# Substitutions in a nanobody against a Paenibacillus DUF960 protein

The target was a DUF960 domain-containing protein from Paenibacillus.

Target sequence: MRHRTFAPRCATKGIHDVLPQSMKLKLFEYVDRQVSSGLDMDYLQIFEFSTKVINSKYHQCIVHRQEVPLRSVEYTICDTDAPLDLTVWIVDEETHATMLLPEEY

Starting nanobody, numbered sequentially along the chain: DVQLVESGGGLVQPGGSLRLSCAASGFTSSLHSMGWFRQAPGKEREFIGAIDLRRDRTYYAISERGRFTISRDNSKNTLYLQMNSLRPEDTAVYYCAASTTPRPPGTEPSDYDYWGQGTLVTVSS

Modelled complex:
């Protein structure tokens, strides 16, 4: 069974342009939770960002999923001033992990 | 063979800006990536970012906070590092590097085949 650590880490210019630093680190934190739990990690980690409105406030919803084995986890970040609506990938390229937009692949 | 020559380093006040240049010459058509590293006194060489020359796509160390921008000129023989909002901790020798390996740019010094001599950037009041 392949053990993926998604390290060392980099991001494309496209990610730099659209994600704040705290969100880049948070997405890798979500990956790290699953790795440290010993879960089987696909080379492609998918993060789907969407907006929820709860009690007249914006919340950031993020679905962290992979295809093989199929897994999906949802996170909600409450009271978000400027929620994002996009998809982000983290790809294990064997020597490092790259955070990128799907259109950059 | 490829030669890399950095320029643009110097003394700058905190909060200032500086643009570094890396001129590539020789058999530059063999290059797949170019990147920037820096080395502060007593530390290991640190990856800043790189460009995939074939896909024309830039990559940055995940720790980068949006102060640095990598670009190149229309001739594609000169790589730039634009550094804004400089702080004393940015004081280092900045290196340009290039690789002939046909895959996404690496983040480790060992991933690069060619190196410049470096240019010193000092951020001090």
């Amino acid at each position: 069974m392949r053990h993926r650590t998604f390290a060392p880490r980099c991001a494309t210019k496209g990610i730099h342009d659209v994600l704040p630093q705290s969100m880049k680190l948070k997405l890798f934190e979500y990956v790290d939770r699953q790795v440290s739990s010993g879960l089987d990690m696909d080379y492609l980690q998918i993060f789907e960002f969407s907006t929820k409105v709860i009690n007249s406030k914006y919340h950031q919803c993020i679905v962290h999923r992979q295809e093989v084995p199929l897994r999906s986890v949802e996170y909600t970040i409450c009271d978000t001033d400027a929620p994002l609506d996009l998809t982000v990938w983290i790809v294990d390229e064997e020597t490092h992990a790259t955070m990128l937009l799907p259109e950059e692949y | 063979d490829v030669q890399l020559v950095e320029s643009g380093g110097g003394l700058v006040q905190p909060g200032g800006s500086l643009r570094l240049s890396c001129a590539a010459s020789g058999f530059t058509s063999s290059l797949h990536s170019m990147g920037w590293f820096r080395q502060a006194p007593g530390k290991e060489r640190e990856f800043i970012g790189a460009i995939d020359l074939r896909r024309d796509r830039t990559y940055y160390a995940i720790s980068e906070r949006g102060r640095f921008t990598i670009s190149r000129d229309n001739s594609k023989n000169t790589l730039y590092l634009q550094m804004n909002s400089l702080r004393p901790e940015d004081t280092a020798v900045y290196y340009c590097a290039a690789s002939t390996t046909p895959r996404p740019p690496g983040t480790e010094p060992s991933d690069y085949d060619y190196w410049g001599q470096g240019t010193l950037v000092t951020v001090s009041s």

All structures and binding outcomes described here were computed predictions, not measurements.

## Trial 1: glutamate in place of Asp111

The substitution lengthened an acidic side chain in the binder's CDR3. Asp111 had no assignable contacts, because the starting nanobody could not be placed reliably on the target. Predicted affinity rose sharply, and this variant became the working design. Glu111 rested against target Thr95, suggesting that the extra methylene group supplied useful reach.

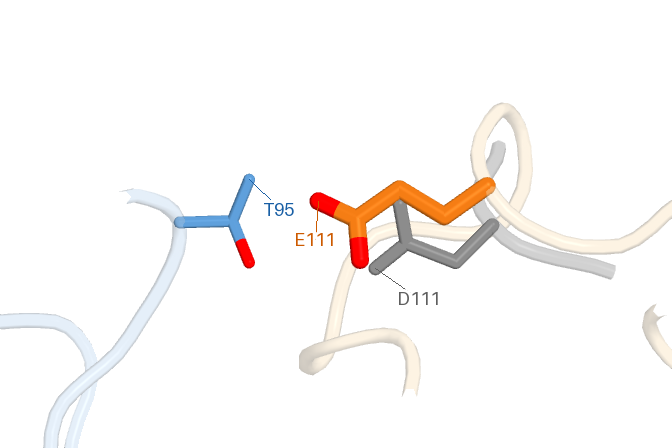
Glutamate in place of Asp111 near target Thr95, with the old side chain gray, the new one orange and the target blue. The close-ups each come from a single predicted structure, whose polar contacts are dashed; the text follows the consensus of the predictions, so the two can differ.

## Trial 2: valine in place of Thr107

Binder Thr107, in CDR3, lay against target Pro8, and valine exchanged its hydroxyl for a methyl group. Predicted affinity fell steeply, so threonine stayed. Val107 touched target Pro8, Cys10 and His96, while binder Ile62 lost its backbone hydrogen bond with target Arg9. These mixed changes did not readily explain the fall.

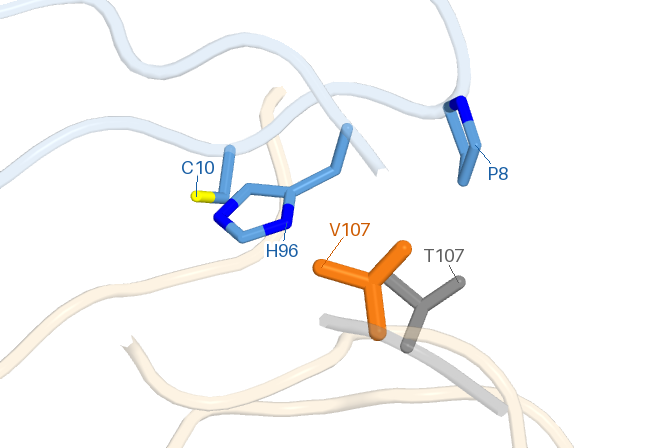
Valine in place of Thr107, with target Pro8, Cys10 and His96.

## Trial 3: phenylalanine in place of Thr58, lysine in place of Pro102, valine in place of Gly106

Binder Thr58, in CDR2, shared a backbone hydrogen bond with target Lys13. In CDR3, Pro102 had no stable partner and Gly106 grazed target Thr95 and His96. The combination lowered predicted affinity and was dropped. Phe58 kept the bond and leaned on Lys13, Val106 met His96, and Lys102 remained unengaged. No single substitution could be blamed.

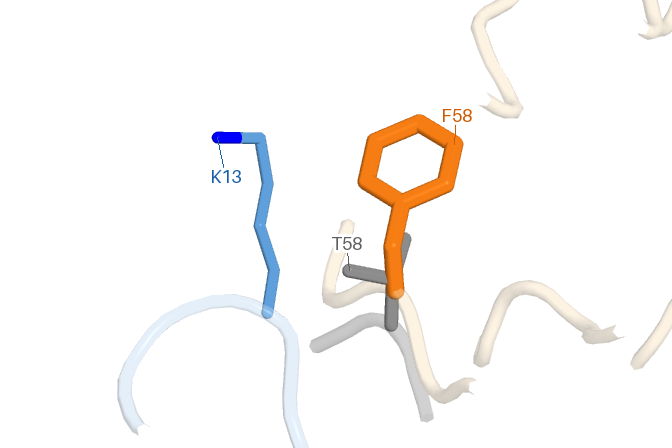
Phenylalanine in place of Thr58, beside target Lys13.

## Trial 4: isoleucine in place of Thr58, aspartate in place of Glu111

In the working design, Thr58 bonded to the backbone of target Lys13, and Glu111 contacted target Thr95. A large fall in predicted affinity followed, and neither substitution was kept. Ile58 added packing against Lys13, but Asp111 lost hold of Thr95. Given the first trial, the shorter acid was the likelier cause.

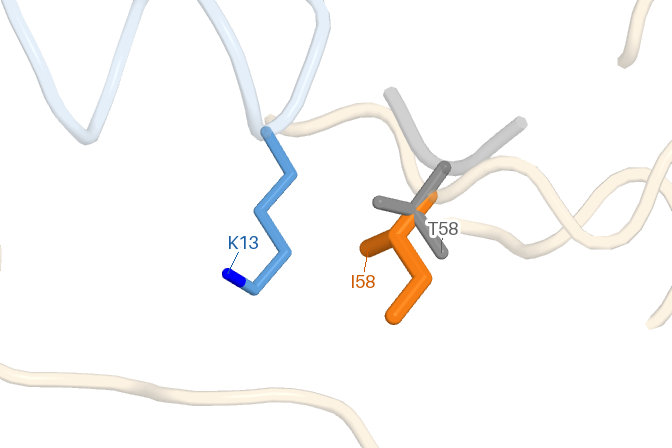
Isoleucine in place of Thr58, beside target Lys13.

## Trial 5: glycine in place of Pro105, valine in place of Gly106, asparagine in place of Thr107

Along this stretch of CDR3, Pro105 and Gly106 brushed the target around His96, and Thr107 met target Pro8. Predicted affinity dropped markedly, leaving the working design unchanged. Val106 reached target Cys10 and Asn107 hydrogen-bonded to the backbone of target Arg9, but binder Ile62 lost its bonds to target Arg9 and Gln21. Altering the loop's flexibility may have disturbed the framework's fit.

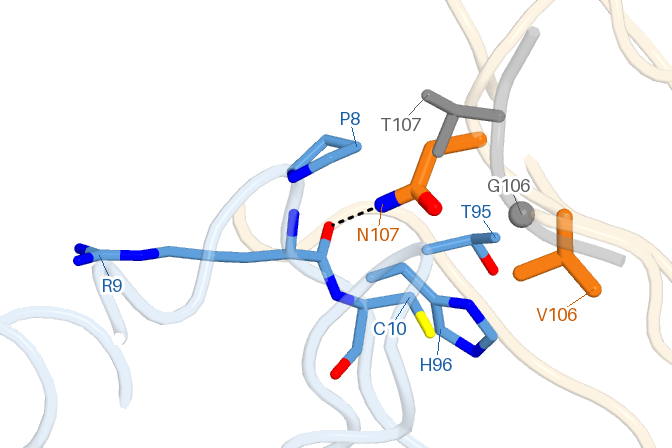
Asparagine in place of Thr107 and valine in place of Gly106, with target Pro8, Arg9, Cys10, Thr95 and His96.

## Trial 6: isoleucine in place of Thr58, valine in place of Thr107, isoleucine in place of Glu111

Hydrophobic side chains replaced three polar ones that contacted target Lys13, Pro8 and Thr95, respectively. Predicted affinity held about level, and the variant was set aside. Ile58 packed against Lys13 and Val107 added target Cys10 and His96, whereas Ile111 made no lasting contact. Since Val107 alone had been costly, another substitution apparently compensated.

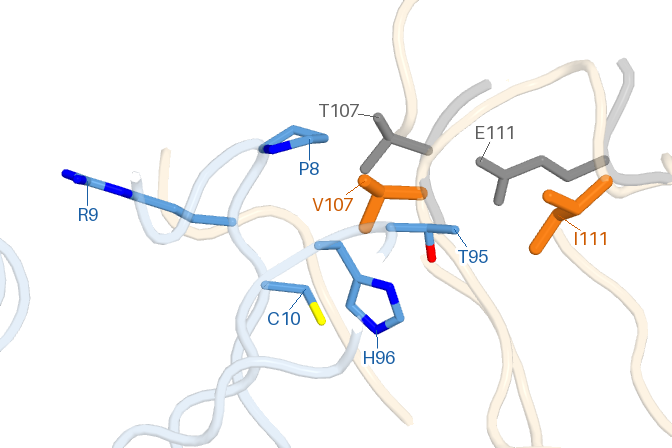
Valine in place of Thr107 and isoleucine in place of Glu111, with target Pro8, Arg9, Cys10, Thr95 and His96.

## Trial 7: aspartate in place of Arg103, histidine in place of Pro105

In CDR3, Arg103 formed a salt bridge with target Glu94 and a hydrogen bond to the backbone of target Glu93, while Pro105 skimmed target His96. The pair sent predicted affinity far down and was discarded. His105 gained a backbone hydrogen bond to His96, but Asp103 lost all the arginine's contacts. The acidic target loop probably repelled aspartate, although that substitution was not tested alone.

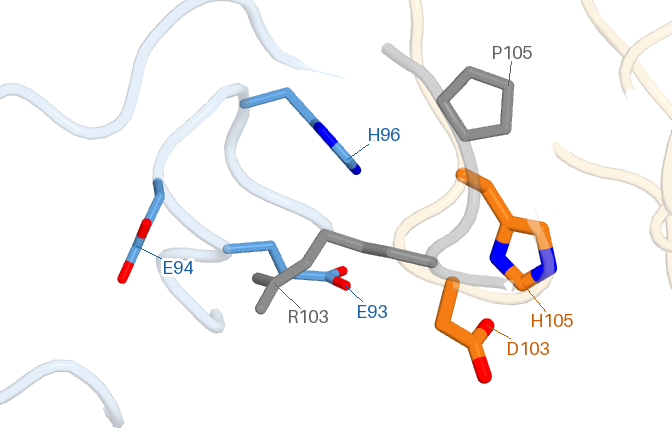
Aspartate in place of Arg103 and histidine in place of Pro105, with target Glu93, Glu94 and His96.

## Trial 8: isoleucine in place of Thr58

This trial changed only binder Thr58, the backbone partner of target Lys13. Predicted affinity was essentially unchanged, and threonine remained. Ile58 packed against Lys13 and binder Tyr59 and Tyr60 gained contacts, but binder Thr107 left target Pro8, among other losses that may have offset the gains. The result further implicated Asp111 in trial 4.

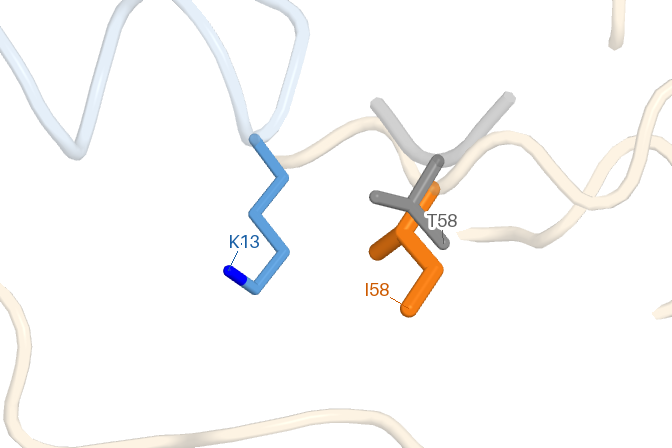
Isoleucine in place of Thr58, with target Lys13.

## Trial 9: isoleucine in place of Thr58, valine in place of Thr107

Two binder threonines, contacting target Lys13 and Pro8 respectively, gave way to branched hydrophobic residues. Predicted affinity rose, and both substitutions joined Glu111 in the working design.

Ile58 kept its backbone bond and lay against Lys13, plausibly along the lysine's hydrocarbon stem, while Val107 touched target Pro8, Cys10 and His96. Alone, isoleucine had been neutral and valine harmful, so the gain depended on their pairing. Trial 6 differed only by carrying Ile111, which suggested that glutamate suited that position better.

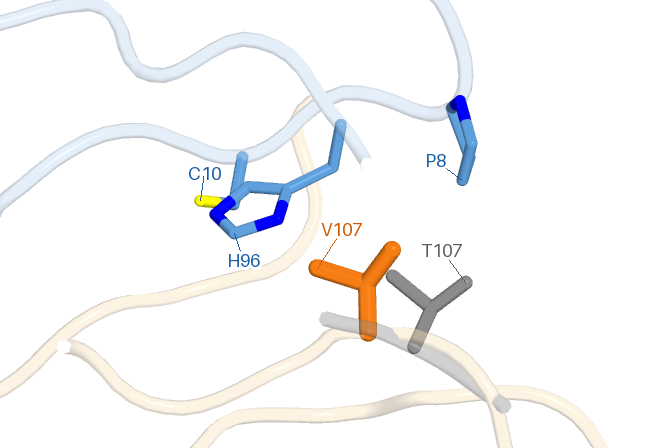
Valine in place of Thr107, near target Pro8, Cys10 and His96.

## Trial 10: glutamine in place of Arg57, leucine in place of Pro105, glutamine in place of Glu111

Arg57, in CDR2, lay against target Glu104 and hydrogen-bonded to its backbone. Binder Pro105 grazed target His96, and Glu111 met target Thr95. Predicted affinity hardly moved, and nothing was carried forward. Gln57 shifted to target Thr12, Leu105 made a backbone hydrogen bond to His96, and Gln111 hydrogen-bonded to Thr95. Binder Arg55 took over the bond to Glu104, perhaps covering for Arg57.

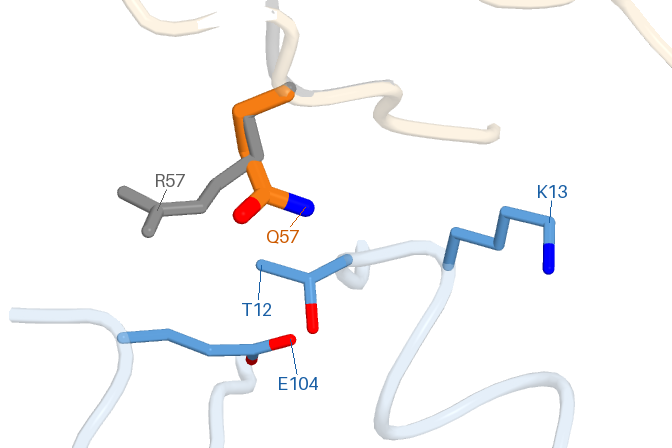
Glutamine in place of Arg57, with target Thr12, Lys13 and Glu104.

## Trial 11: threonine in place of Ile58, arginine in place of Pro102

Binder Ile58 both bonded to and packed against target Lys13, whereas Pro102 had no regular partner. Predicted affinity fell heavily, and the working design stood. Thr58 retained only the backbone bond, and Arg102 found no stable contact. The variant recreated the pairing of Thr58 with Val107 from trial 2, a likely source of the loss.

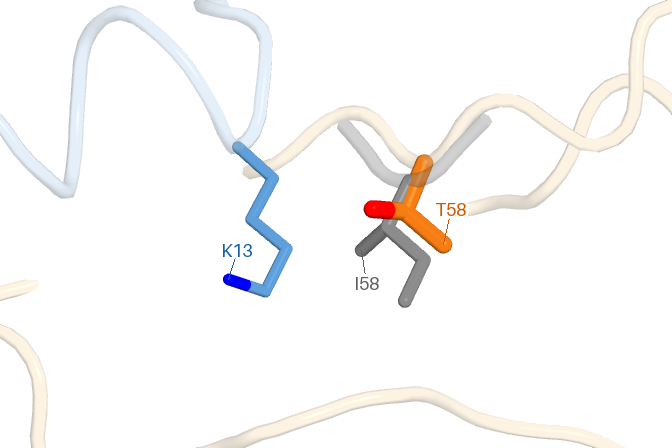
Threonine in place of Ile58, beside target Lys13.

## Trial 12: asparagine in place of His32, arginine in place of Pro102, leucine in place of Glu108

Neither His32 in CDR1 nor Pro102 in CDR3 engaged the target consistently, while Glu108 in CDR3 rested on target Pro8. Predicted affinity climbed, and all three substitutions entered the working design.

Arg102 now hydrogen-bonded to target Thr95, His96 and the backbone of Glu93, and binder Ile62 regained its bond with target Arg9. Asn32 stayed unengaged, and Leu108 only brushed target Pro8 and Thr95. A positive charge beside the acidic loop was a plausible contributor, but the three effects were not separated.

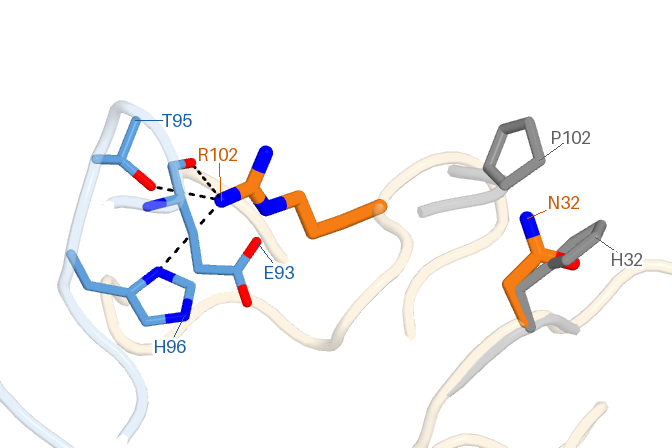
Arginine in place of Pro102 and asparagine in place of His32, with target Glu93, Thr95 and His96 and the old binder overlaid on the new pose.

## Trial 13: tyrosine in place of Arg57, asparagine in place of Arg102

Both binder arginines made hydrogen bonds, Arg57 to target Glu104 and Arg102 to target Glu93, Thr95 and His96. Replacing them brought a steep fall in predicted affinity, so both stayed. Tyr57 touched Glu104 without bonding to it, and Asn102 had no persistent contact. Removing two positive charges near target glutamates probably hurt, in unknown shares.

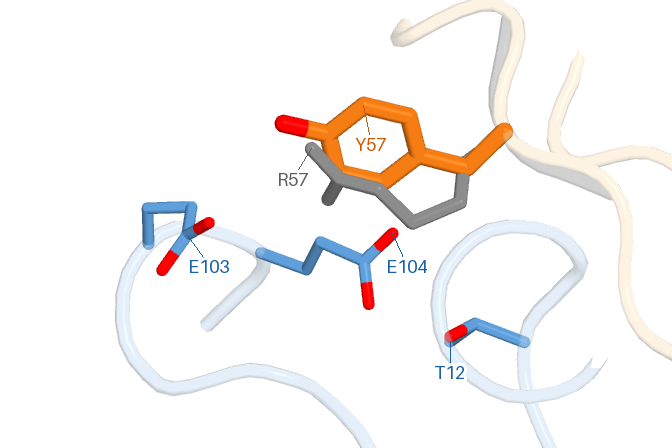
Tyrosine in place of Arg57, with target Thr12, Glu103 and Glu104.

## Trial 14: lysine in place of Arg102

Binder Arg102, bonded to target Glu93, Thr95 and His96, was exchanged for another long basic residue. Predicted affinity stayed about the same, and arginine was retained. Lys102 made only glancing contact with those residues, implying that charge or length mattered more than the particular hydrogen bonds.

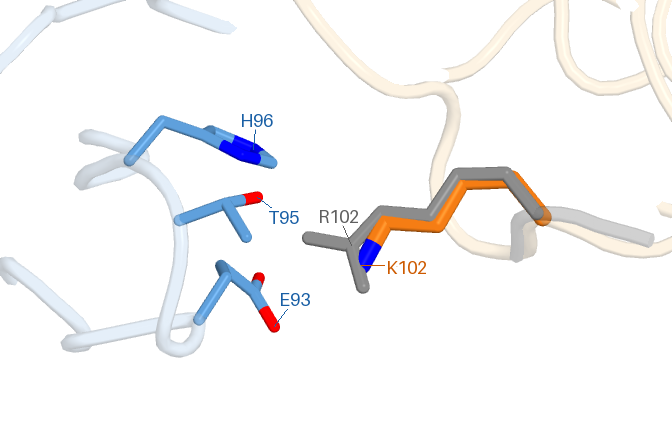
Lysine in place of Arg102, with target Glu93, Thr95 and His96.

## Trial 15: aspartate in place of Ile58

A short acid replaced the binder isoleucine that lay against target Lys13. Predicted affinity fell, and the substitution was rejected. Asp58 preserved the backbone bond but lost the packing, which an opposite charge near the lysine apparently could not replace.

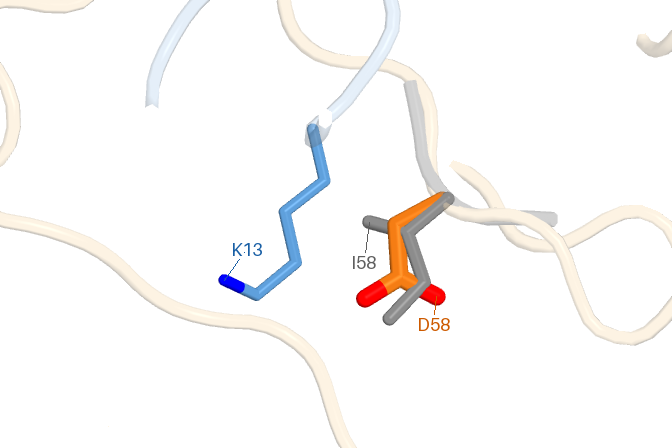
Aspartate in place of Ile58, beside target Lys13.

## Trial 16: proline in place of Ile58, leucine in place of Tyr59, tyrosine in place of Leu108

In CDR2, Ile58 held target Lys13 and Tyr59 covered target Cys10, Thr12 and Thr98. Binder Leu108 skimmed target Pro8 and Thr95. Predicted affinity declined greatly, and none of the substitutions was adopted. Pro58 lost the backbone bond, Leu59 traded Thr12 for target Ala11, and Tyr108 settled on Pro8. Proline, lacking an amide hydrogen, probably disrupted the backbone pairing, though the other substitutions may have contributed.

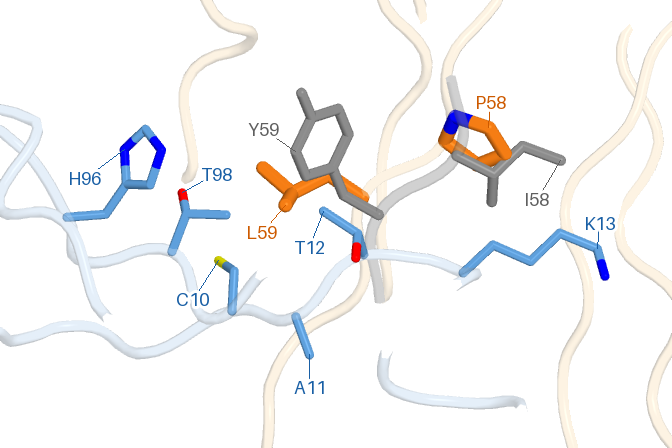
Leucine in place of Tyr59 and proline in place of Ile58, with target Cys10 through Lys13, His96 and Thr98.

## Trial 17: glutamine in place of Ile58

A long, neutral polar residue replaced binder Ile58 at its contact with target Lys13. There was no appreciable change in predicted affinity, and isoleucine stayed. Gln58 kept both the backbone bond and the packing, suggesting that contact with Lys13 mattered more than strict hydrophobicity.

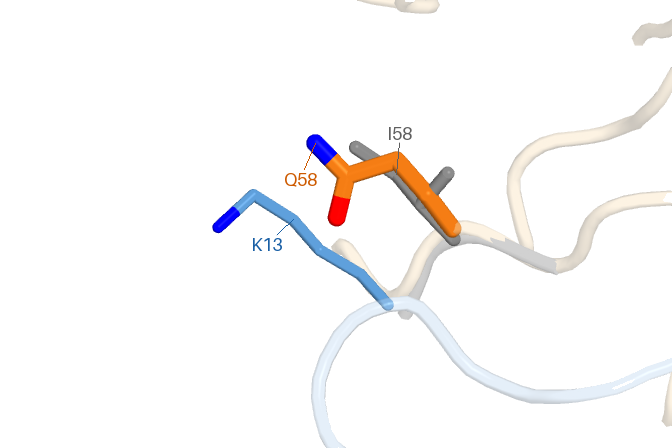
Glutamine in place of Ile58, beside target Lys13.

## The final design and what the predictions favored

The best design came from trial 12, with predicted affinity far above the start and a confidently modelled interface. It differed from the starting nanobody by Asn32, Ile58, Arg102, Val107, Leu108 and Glu111.

Final sequence: DVQLVESGGGLVQPGGSLRLSCAASGFTSSLNSMGWFRQAPGKEREFIGAIDLRRDRIYYAISERGRFTISRDNSKNTLYLQMNSLRPEDTAVYYCAASTTRRPPGVLPSEYDYWGQGTLVTVSS

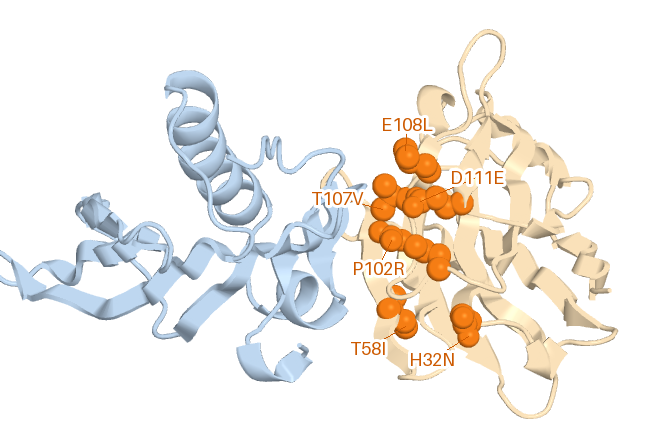
The final complex, with the target pale blue, the binder pale orange and side chains that differ from the start as orange spheres.

The predictions favored a binder whose backbone paired with target Lys13, Ala11 and Arg9 through positions 58, 60 and 62. Binder Tyr59 and the framework residues Tyr60, Ile62 and Arg65 supplied the surrounding packing, although the framework was never varied. Position 58 needed a side chain able to lie against Lys13, such as isoleucine or glutamine. Binder Val107, against target Pro8, Cys10 and His96, helped together with Ile58 but was costly alone.

At the target loop from Glu93 to His96, the predictions favored glutamate at binder position 111, long enough to reach Thr95, and accepted arginine or lysine at 102. Binder Arg57 engaged target Glu104 but appeared replaceable when Arg55 took over. They disfavored aspartate at 58 or 111, along with combinations that put proline at 58, reversed the charge at 103, rebuilt positions 105 to 107 at once, or removed both Arg57 and Arg102.